Biochemist: The target is a monooxygenase from Spongiibacteraceae, with this sequence: MSTIRENHTVSAKLMGGEQSGIICDLMEELYEHVDVIDSGSYVSIETQEPELIFDMAEISEVMGHSYSVSNFLAILATYKGFIEVNDDNVVIRDNG

The starting minibinder is: SEEAERELEEALRLYERVVEDAERSGYEELAEQARKKYSTIKDFASQIIARRNSPNYAKQLLILAKAILNSIEMYKEEKAALQ

Structure prediction before any mutation:
């Protein structure tokens, strides 16, 4: 996986709280190469993989209620990468 | 998409008032969070506007506008918890 080229990270920083905690737990369960860094006020989700995918159907399942893209964007404080906002997910990609 | 653009612009103006309120609140962490969120919201808006010819343009504007309104509600809750 490592190369002479500098590795790129893709990340999302969520406002700390119950919602972000649930989302981070889900992302750690779904993906082996996701790192979660909790700083109290924010929780960062990072990966060396080319993308992070936040699937609202999967998030809704763990939330126990409907959770929309608009709900996710409300807690998304910052991100590193290129963001794609779709009806049912949010994707943050490395652009090379 | 003219209506979606107006809804987003209105939501952006509302969040600008949130930033002003946060700055007057005396809670520096609250103000910093509001300023950062506003900057992120503007970046999202700019990216959507850059793709105004996309078939999803109006929908993305409305999704962002709703996300901003949700953020305003979260701000009110956070401020109330500090008081």
């Amino acid at each position: 996986m490592s190369t002479i080229r500098e590795n790129h990270t893709v990340s999302a920083k969520l406002m700390g709280g119950e919602q972000s905690g649930i989302i981070c737990d889900l992302m750690e369960e779904l993906y082996e190469h996701v790192d979660v860094i909790d700083s109290g006020s924010y929780v960062s989700i990072e990966t060396q993989e080319p993308e992070l995918i936040f699937d609202m159907a999967e998030i809704s399942e763990v939330m126990g209620h409907s959770y929309s893209v608009s709900n996710f964007l409300a807690i998304l404080a910052t991100y590193k990468g290129f963001i794609e906002v779709n009806d049912d997910n949010v994707v943050i990609r490395d652009n090379g | 998409s003219e209506e979606a653009e107006r809804e987003l612009e209105e939501a952006l103006r509302l969040y600008e008032r949130v930033v002003e309120d946060a700055e007057r609140s005396g809670y520096e962490e609250l103000a910093e969070q509001a300023r950062k969120k506003y900057s992120t919201i503007k970046d999202f808006a700019s990216q959507i506007i850059a793709r105004r010819n996309s078939p999803n343009y109006a929908k993305q504007l409305l999704i962002l506008a709703k996300a901003i309104l949700n953020s305003i509600e979260m701000y009110k809750e956070e401020k109330a918890a500090l008081q």

Structural biologist: All the structures and binding changes here are computed predictions, not laboratory measurements.

Biochemist: The binder's Lys36, in helix 2, only grazes the target's Tyr42 and Ala77. What is the predicted effect of K36L on binding?

Structural biologist: Positive, and strongly so. Leu36 settles against the target's strand residues Ala77 and Thr78. The binder's Thr40 gains packing and a hydrogen bond with Thr78, and its Gln47 bonds to the backbone of target Ile83, though binder Phe44 leaves target Leu76. A compact hydrophobic side chain probably suits this strand surface better than a flexible, charged one. K36L joins the baseline.

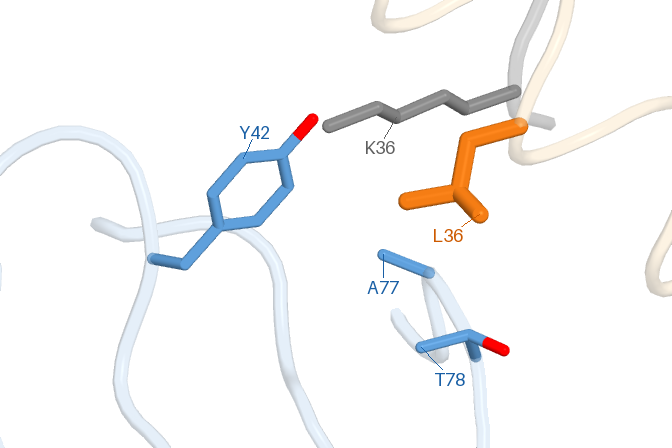
K36L is shown with the old side chain in gray, the new one in orange, and the target's Tyr42, Ala77 and Thr78 in blue. The close-ups each come from a single predicted structure, whose polar contacts are dashed; the text goes by what most predictions agree on, which may be fewer bonds.

Biochemist: In binder helix 3, Lys59 lies against the target's Asp87 and forms a salt bridge with it. Does K59Y send predicted binding up, down, or leave it flat?

Structural biologist: Flat. Tyr59 rests on the target's loop residues Asn86 and Asp87. The salt bridge goes, as do binder Leu36's contact with target Ala77 and binder Ile63's backbone hydrogen bond to target Ser70. The ring's packing may offset those losses. The baseline keeps lysine.

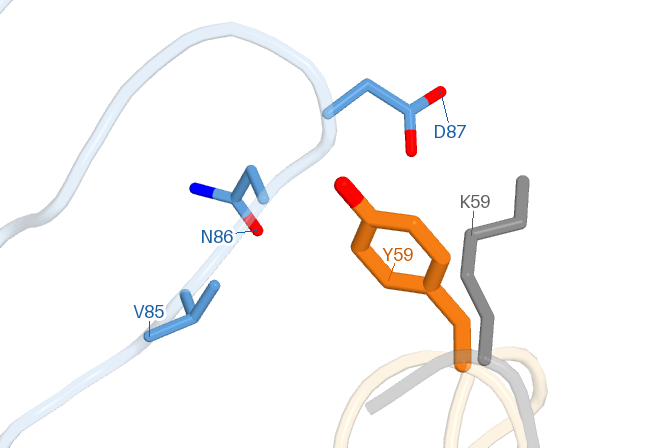
K59Y is shown beside the target's Val85, Asn86 and Asp87.

Biochemist: The binder's Asn70, also in helix 3, brushes the target's Ser70, Asn71 and Ala74. Is the expected effect of N70E on affinity positive, negative, or null?

Structural biologist: Positive. Glu70 hydrogen-bonds to Asn71 on the target's helix, although binder Gln47 loses its bond to the backbone of target Ile83. Glutamate's extra length probably brings a good acceptor within reach of the asparagine amide. The baseline becomes K36L+N70E.

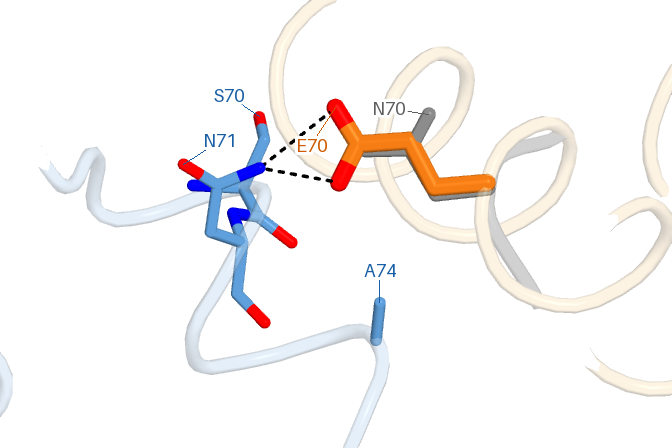
N70E is shown with the target's Ser70, Asn71 and Ala74.

Biochemist: Nearby, the binder's Ala67 nestles against the target's Ser70 and Leu73. What does A67E do to modelled binding?

Structural biologist: Negative, by a wide margin. This mutant cannot be placed reliably on the target, so its contacts are unknown. My inference is that alanine fits a tight space where glutamate would crowd the target's helix and bury a charge. Ala67 stays.

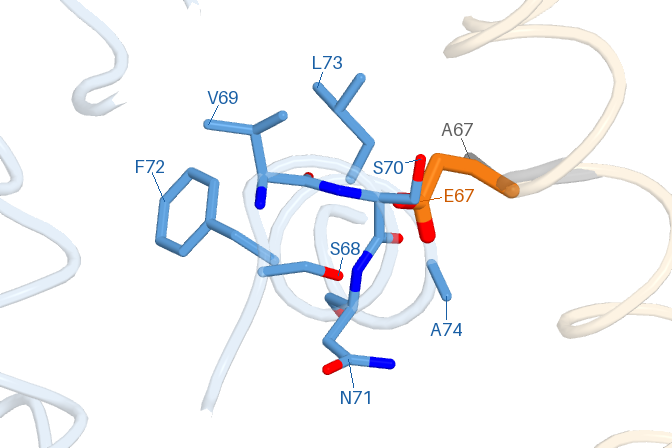
A67E is laid onto the baseline's pose, alongside the target's Ser68 through Ala74.

Biochemist: In helix 2, the binder's Phe44 touches the target's Leu73, Ile83 and Val85. Up, down, or flat: where does computed binding go with F44I?

Structural biologist: Up, substantially. Ile44 fits against the target's Tyr79 and Ile83, and binder Gln47 now also leans on Ile83. The binder's Gln33 and Leu36 lose touch with the target's Met15 and Tyr42, respectively. A smaller, branched side chain may let the helix sit more comfortably on the strands while keeping the patch hydrophobic. The baseline is now K36L+F44I+N70E.

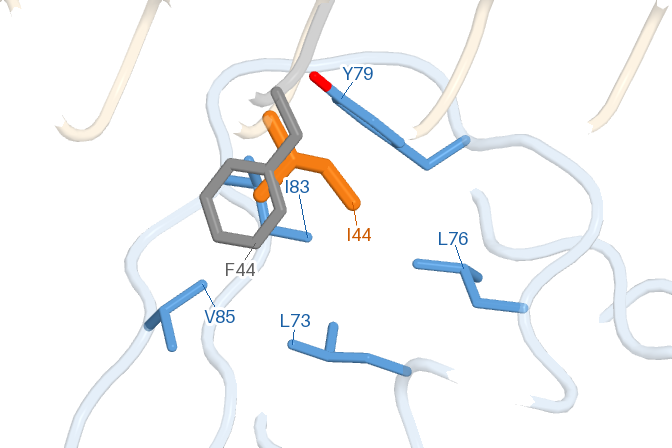
F44I is shown among the target's Leu73, Leu76, Tyr79, Ile83 and Val85.

Biochemist: Lys66, in binder helix 3, lies along the target's Ser70. Is K66F predicted to be positive, negative, or null for affinity?

Structural biologist: Null. Phe66 only skims Ser70. That small polar residue seems to offer an aromatic ring little surface to cover, and the change is not carried forward.

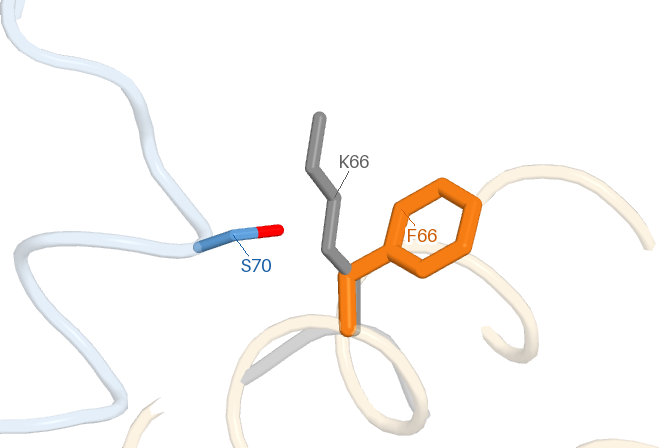
K66F is shown next to the target's Ser70.

Biochemist: Arg51, in a binder loop, hydrogen-bonds to the backbone of the target's Ile83. How should R51Y affect binding in the prediction?

Structural biologist: Neutral. Tyr51 makes no lasting contact with the target, and binder Gln60 stops packing against target Val85. The arginine's bond apparently adds little, perhaps because water competes for it. The baseline stands.

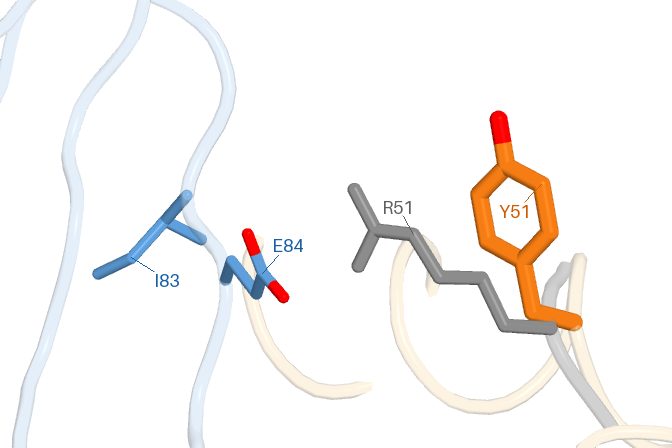
R51Y is shown near the target's Ile83 and Glu84.

Biochemist: R51W replaces the same arginine, with its bond to target Ile83, by a larger ring. Is predicted binding up, down, or flat?

Structural biologist: Flat. Trp51 finds no stable partner either, and the packing between binder Gln60 and target Val85 again disappears. Extra aromatic area presumably earns nothing without a surface to lie on. Arg51 remains.

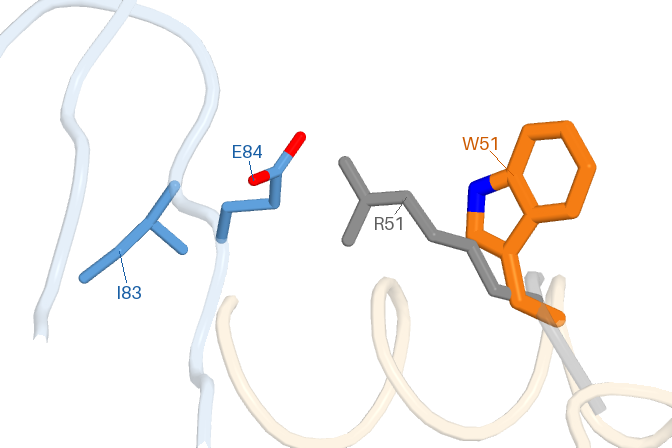
R51W is shown near the target's Ile83 and Glu84.

Biochemist: Glu29, in binder helix 2, hydrogen-bonds to Ser41 in a target loop. Is the computed effect of E29L on affinity positive, negative, or null?

Structural biologist: Null. Leu29 hardly reaches Ser41. Binder Gln33 gains contact with the target's Met15 and Tyr42, while the binder's Gln47 and Gln60 lose packing against the target's Ile83 and Val85, respectively. These shifts may roughly cancel. The baseline keeps Glu29.

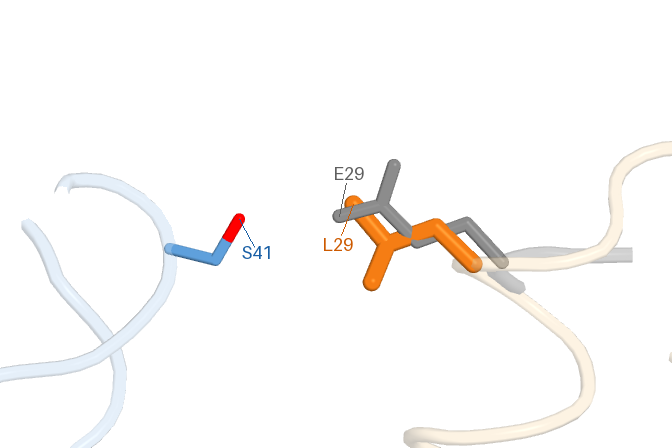
E29L is shown beside the target's Ser41.

Biochemist: Ile63, in binder helix 3, sits against the target's Val69 and Ser70, and its backbone hydrogen-bonds to that serine. What is the prediction for binding with I63V?

Structural biologist: Neutral. Val63 preserves both the packing and the hydrogen bond. Valine is similarly branched and hydrophobic, so isoleucine's extra carbon looks dispensable. The baseline is unchanged.

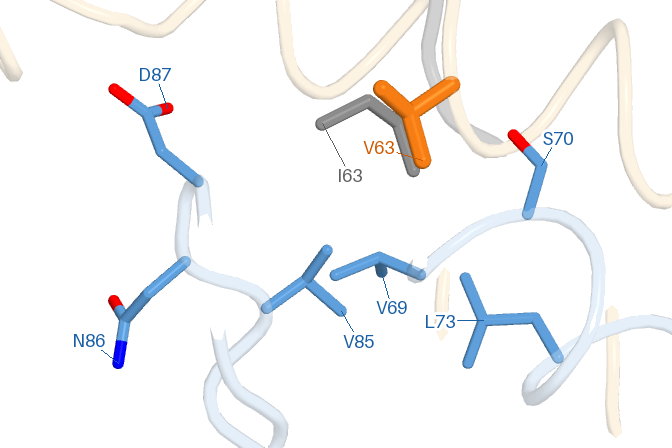
I63V is shown with target residues including Val69, Ser70, Leu73 and Val85.

Biochemist: Thr40, in binder helix 2, contacts the target's Ala77, Thr78 and Tyr79, hydrogen-bonding to Thr78 and the Ala77 backbone. Up, down, or flat for modelled binding with T40I?

Structural biologist: Down, sharply. Ile40 touches the same residues but has no hydroxyl to make those bonds. Binder Leu36 also leaves target Ala77, and binder Ser71 loses its bond to the backbone of target Ala74, although binder Met74 gains contact with target Met15. The likely cost is covering the strand's polar groups without giving them a partner. Thr40 stays.

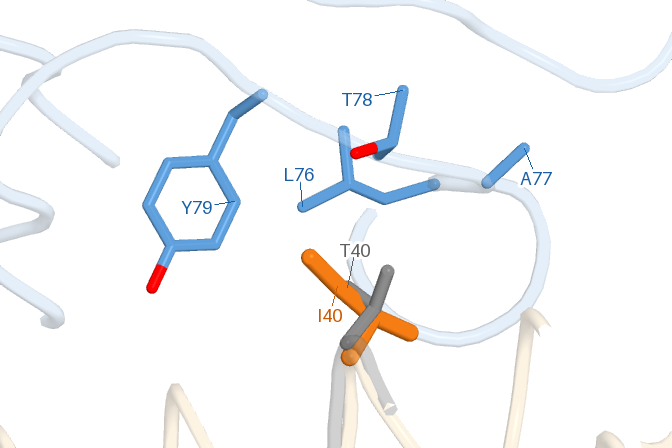
T40I is shown against the target's Leu76, Ala77, Thr78 and Tyr79.

Biochemist: Back at the binder's Arg51 and its bond to the target's Ile83 backbone, is R51F expected to be positive, negative, or null for affinity?

Structural biologist: Null. Phe51 has no persistent contact, and binder Gln60 loses its packing with target Val85. Tyrosine, tryptophan and phenylalanine all behave alike, which suggests that this loop position contributes little. The baseline retains arginine.

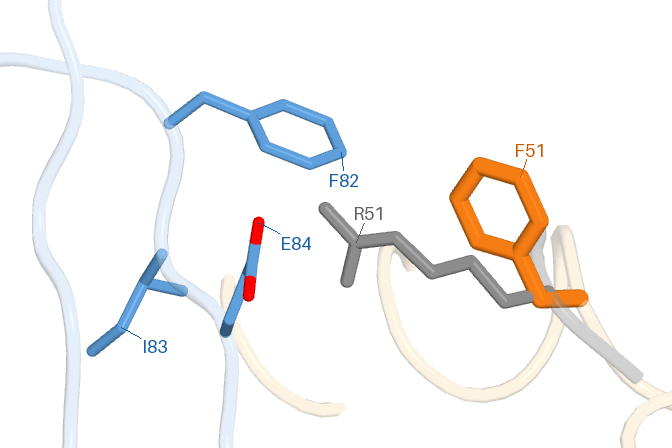
R51F is shown near the target's Phe82, Ile83 and Glu84.

Biochemist: Ser71, in binder helix 3, hydrogen-bonds to the backbone of the target's Ala74. What is the predicted effect of S71R on binding?

Structural biologist: Neutral. Arg71 trades that bond for packing against the target's Met15 and Ala74. The binder's Gln33 and Lys37 pick up the target's Tyr42 and Met15, respectively, while binder Gln47 loses packing with target Ile83. There seems to be room for a long side chain, but no net benefit, so serine stays.

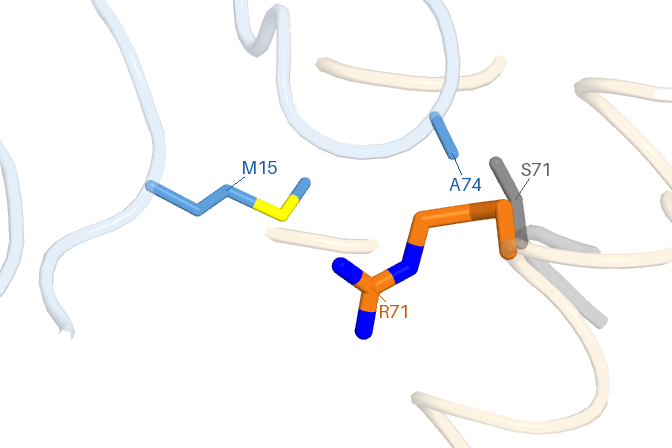
S71R is shown with the target's Met15 and Ala74.

Biochemist: Ile48, in binder helix 2, rests on the target's Val85. Does I48L move computed binding up, down, or leave it flat?

Structural biologist: Flat. Leu48 still meets Val85, though the binder's Gln47 and Gln60 lose their packing against the target's Ile83 and Val85. Either isomer can apparently supply this hydrophobic contact. The baseline keeps Ile48.

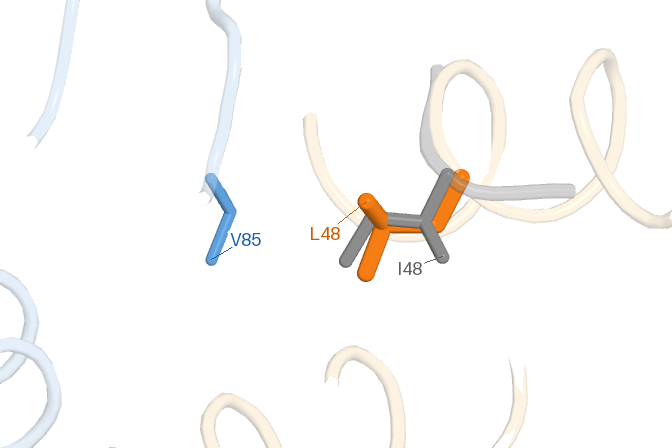
I48L is shown beside the target's Val85.

Biochemist: Next door, the binder's Gln47 lies against the target's Phe82 and Ile83, hydrogen-bonding to Tyr79 and the Ile83 backbone. Is the modelled effect of Q47N on affinity positive, negative, or null?

Structural biologist: Null. The shorter Asn47 retains only the packing against Ile83. The contacts do not explain why so much can go at so little cost. Glutamine remains in the baseline.

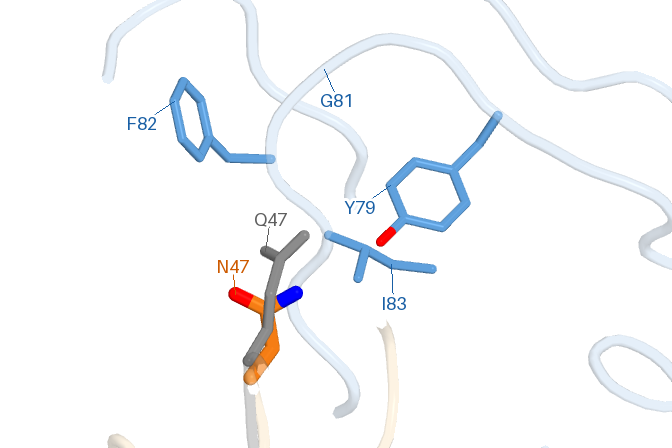
Q47N is shown with the target's Tyr79, Gly81, Phe82 and Ile83.

Biochemist: Q47H puts a ring in place of that glutamine, which reaches the target's Tyr79, Phe82 and Ile83. What is the predicted effect on binding?

Structural biologist: Neutral. His47 stays in touch with Phe82 and Ile83 but lacks the hydrogen bonds. Taken with the asparagine mutant, this suggests that those bonds bring little net gain. The baseline holds.

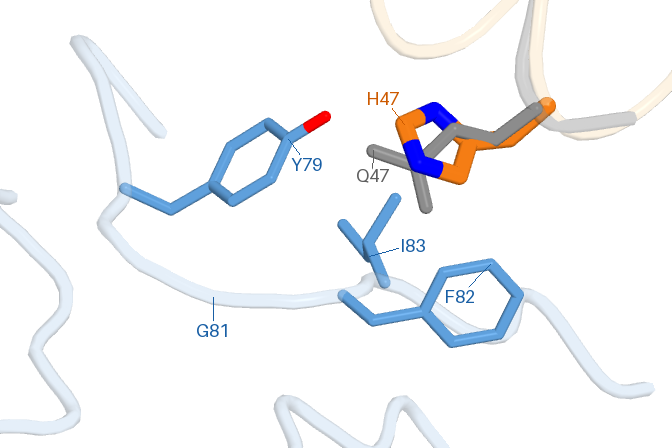
Q47H is shown with the target's Tyr79, Gly81, Phe82 and Ile83.

Biochemist: And I48M, where the binder's isoleucine touches the target's Val85? Is expected binding up, down, or flat?

Structural biologist: Flat. Met48 keeps that contact, and the binder's Gln47 and Gln60 lose the same packing as in the leucine mutant. The position seems tolerant of differently shaped hydrophobic side chains. This change is not kept.

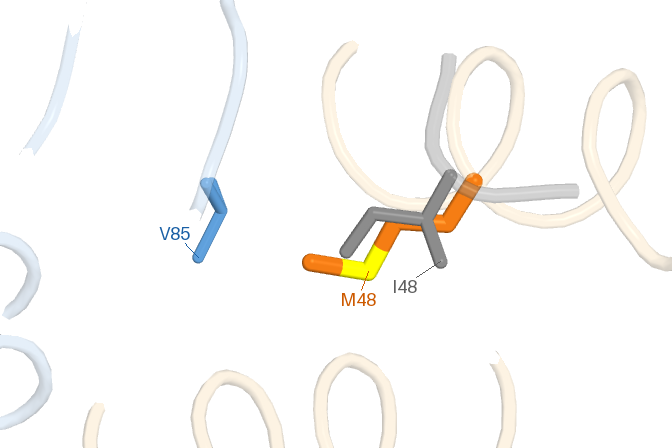
I48M is shown beside the target's Val85.

Biochemist: Which design comes out best overall?

Structural biologist: K36L+F44I+N70E, which is predicted to bind far better than the start and has a confidently modelled interface. Its sequence is: SEEAERELEEALRLYERVVEDAERSGYEELAEQARLKYSTIKDIASQIIARRNSPNYAKQLLILAKAILESIEMYKEEKAALQ

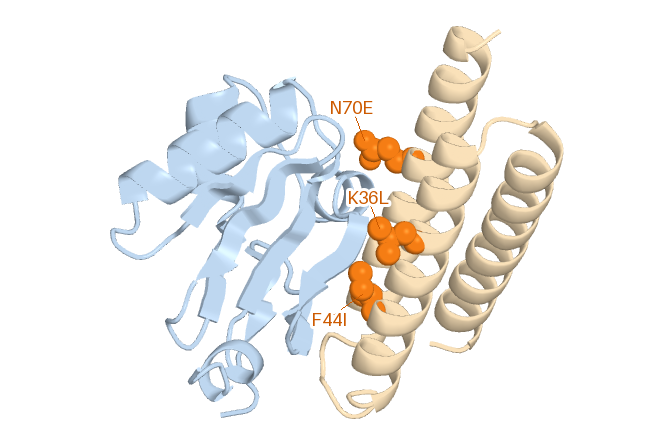
The whole final complex is shown with the target in pale blue, the binder in pale orange, and the side chains of K36L+F44I+N70E as orange spheres.

Biochemist: So what does this target want from a binder?

Structural biologist: The predictions favor moderately sized hydrophobic side chains where binder helix 2 meets the target's strands: Leu36 against Ala77 and Thr78, and Ile44 against Tyr79 and Ile83. Between them they favor the binder's Thr40, whose hydroxyl bonds to the strand. On helix 3, they favor a small Ala67 against the target's Ser70 and Leu73, and a long hydrogen-bond acceptor, Glu70, reaching the target's Asn71. The binder's Lys37 also bonds to the target backbone at Leu73, Ala74 and Leu76, though no mutant tests its importance.

The substitutions tried at binder positions 29, 47, 48, 51, 59, 63, 66 and 71 make little predicted difference, even when they add an aromatic ring or remove a hydrogen bond. The predictions argue against lysine at 36, phenylalanine at 44, a large charged residue such as glutamate at 67, and trading the hydroxyl at 40 for purely hydrophobic bulk.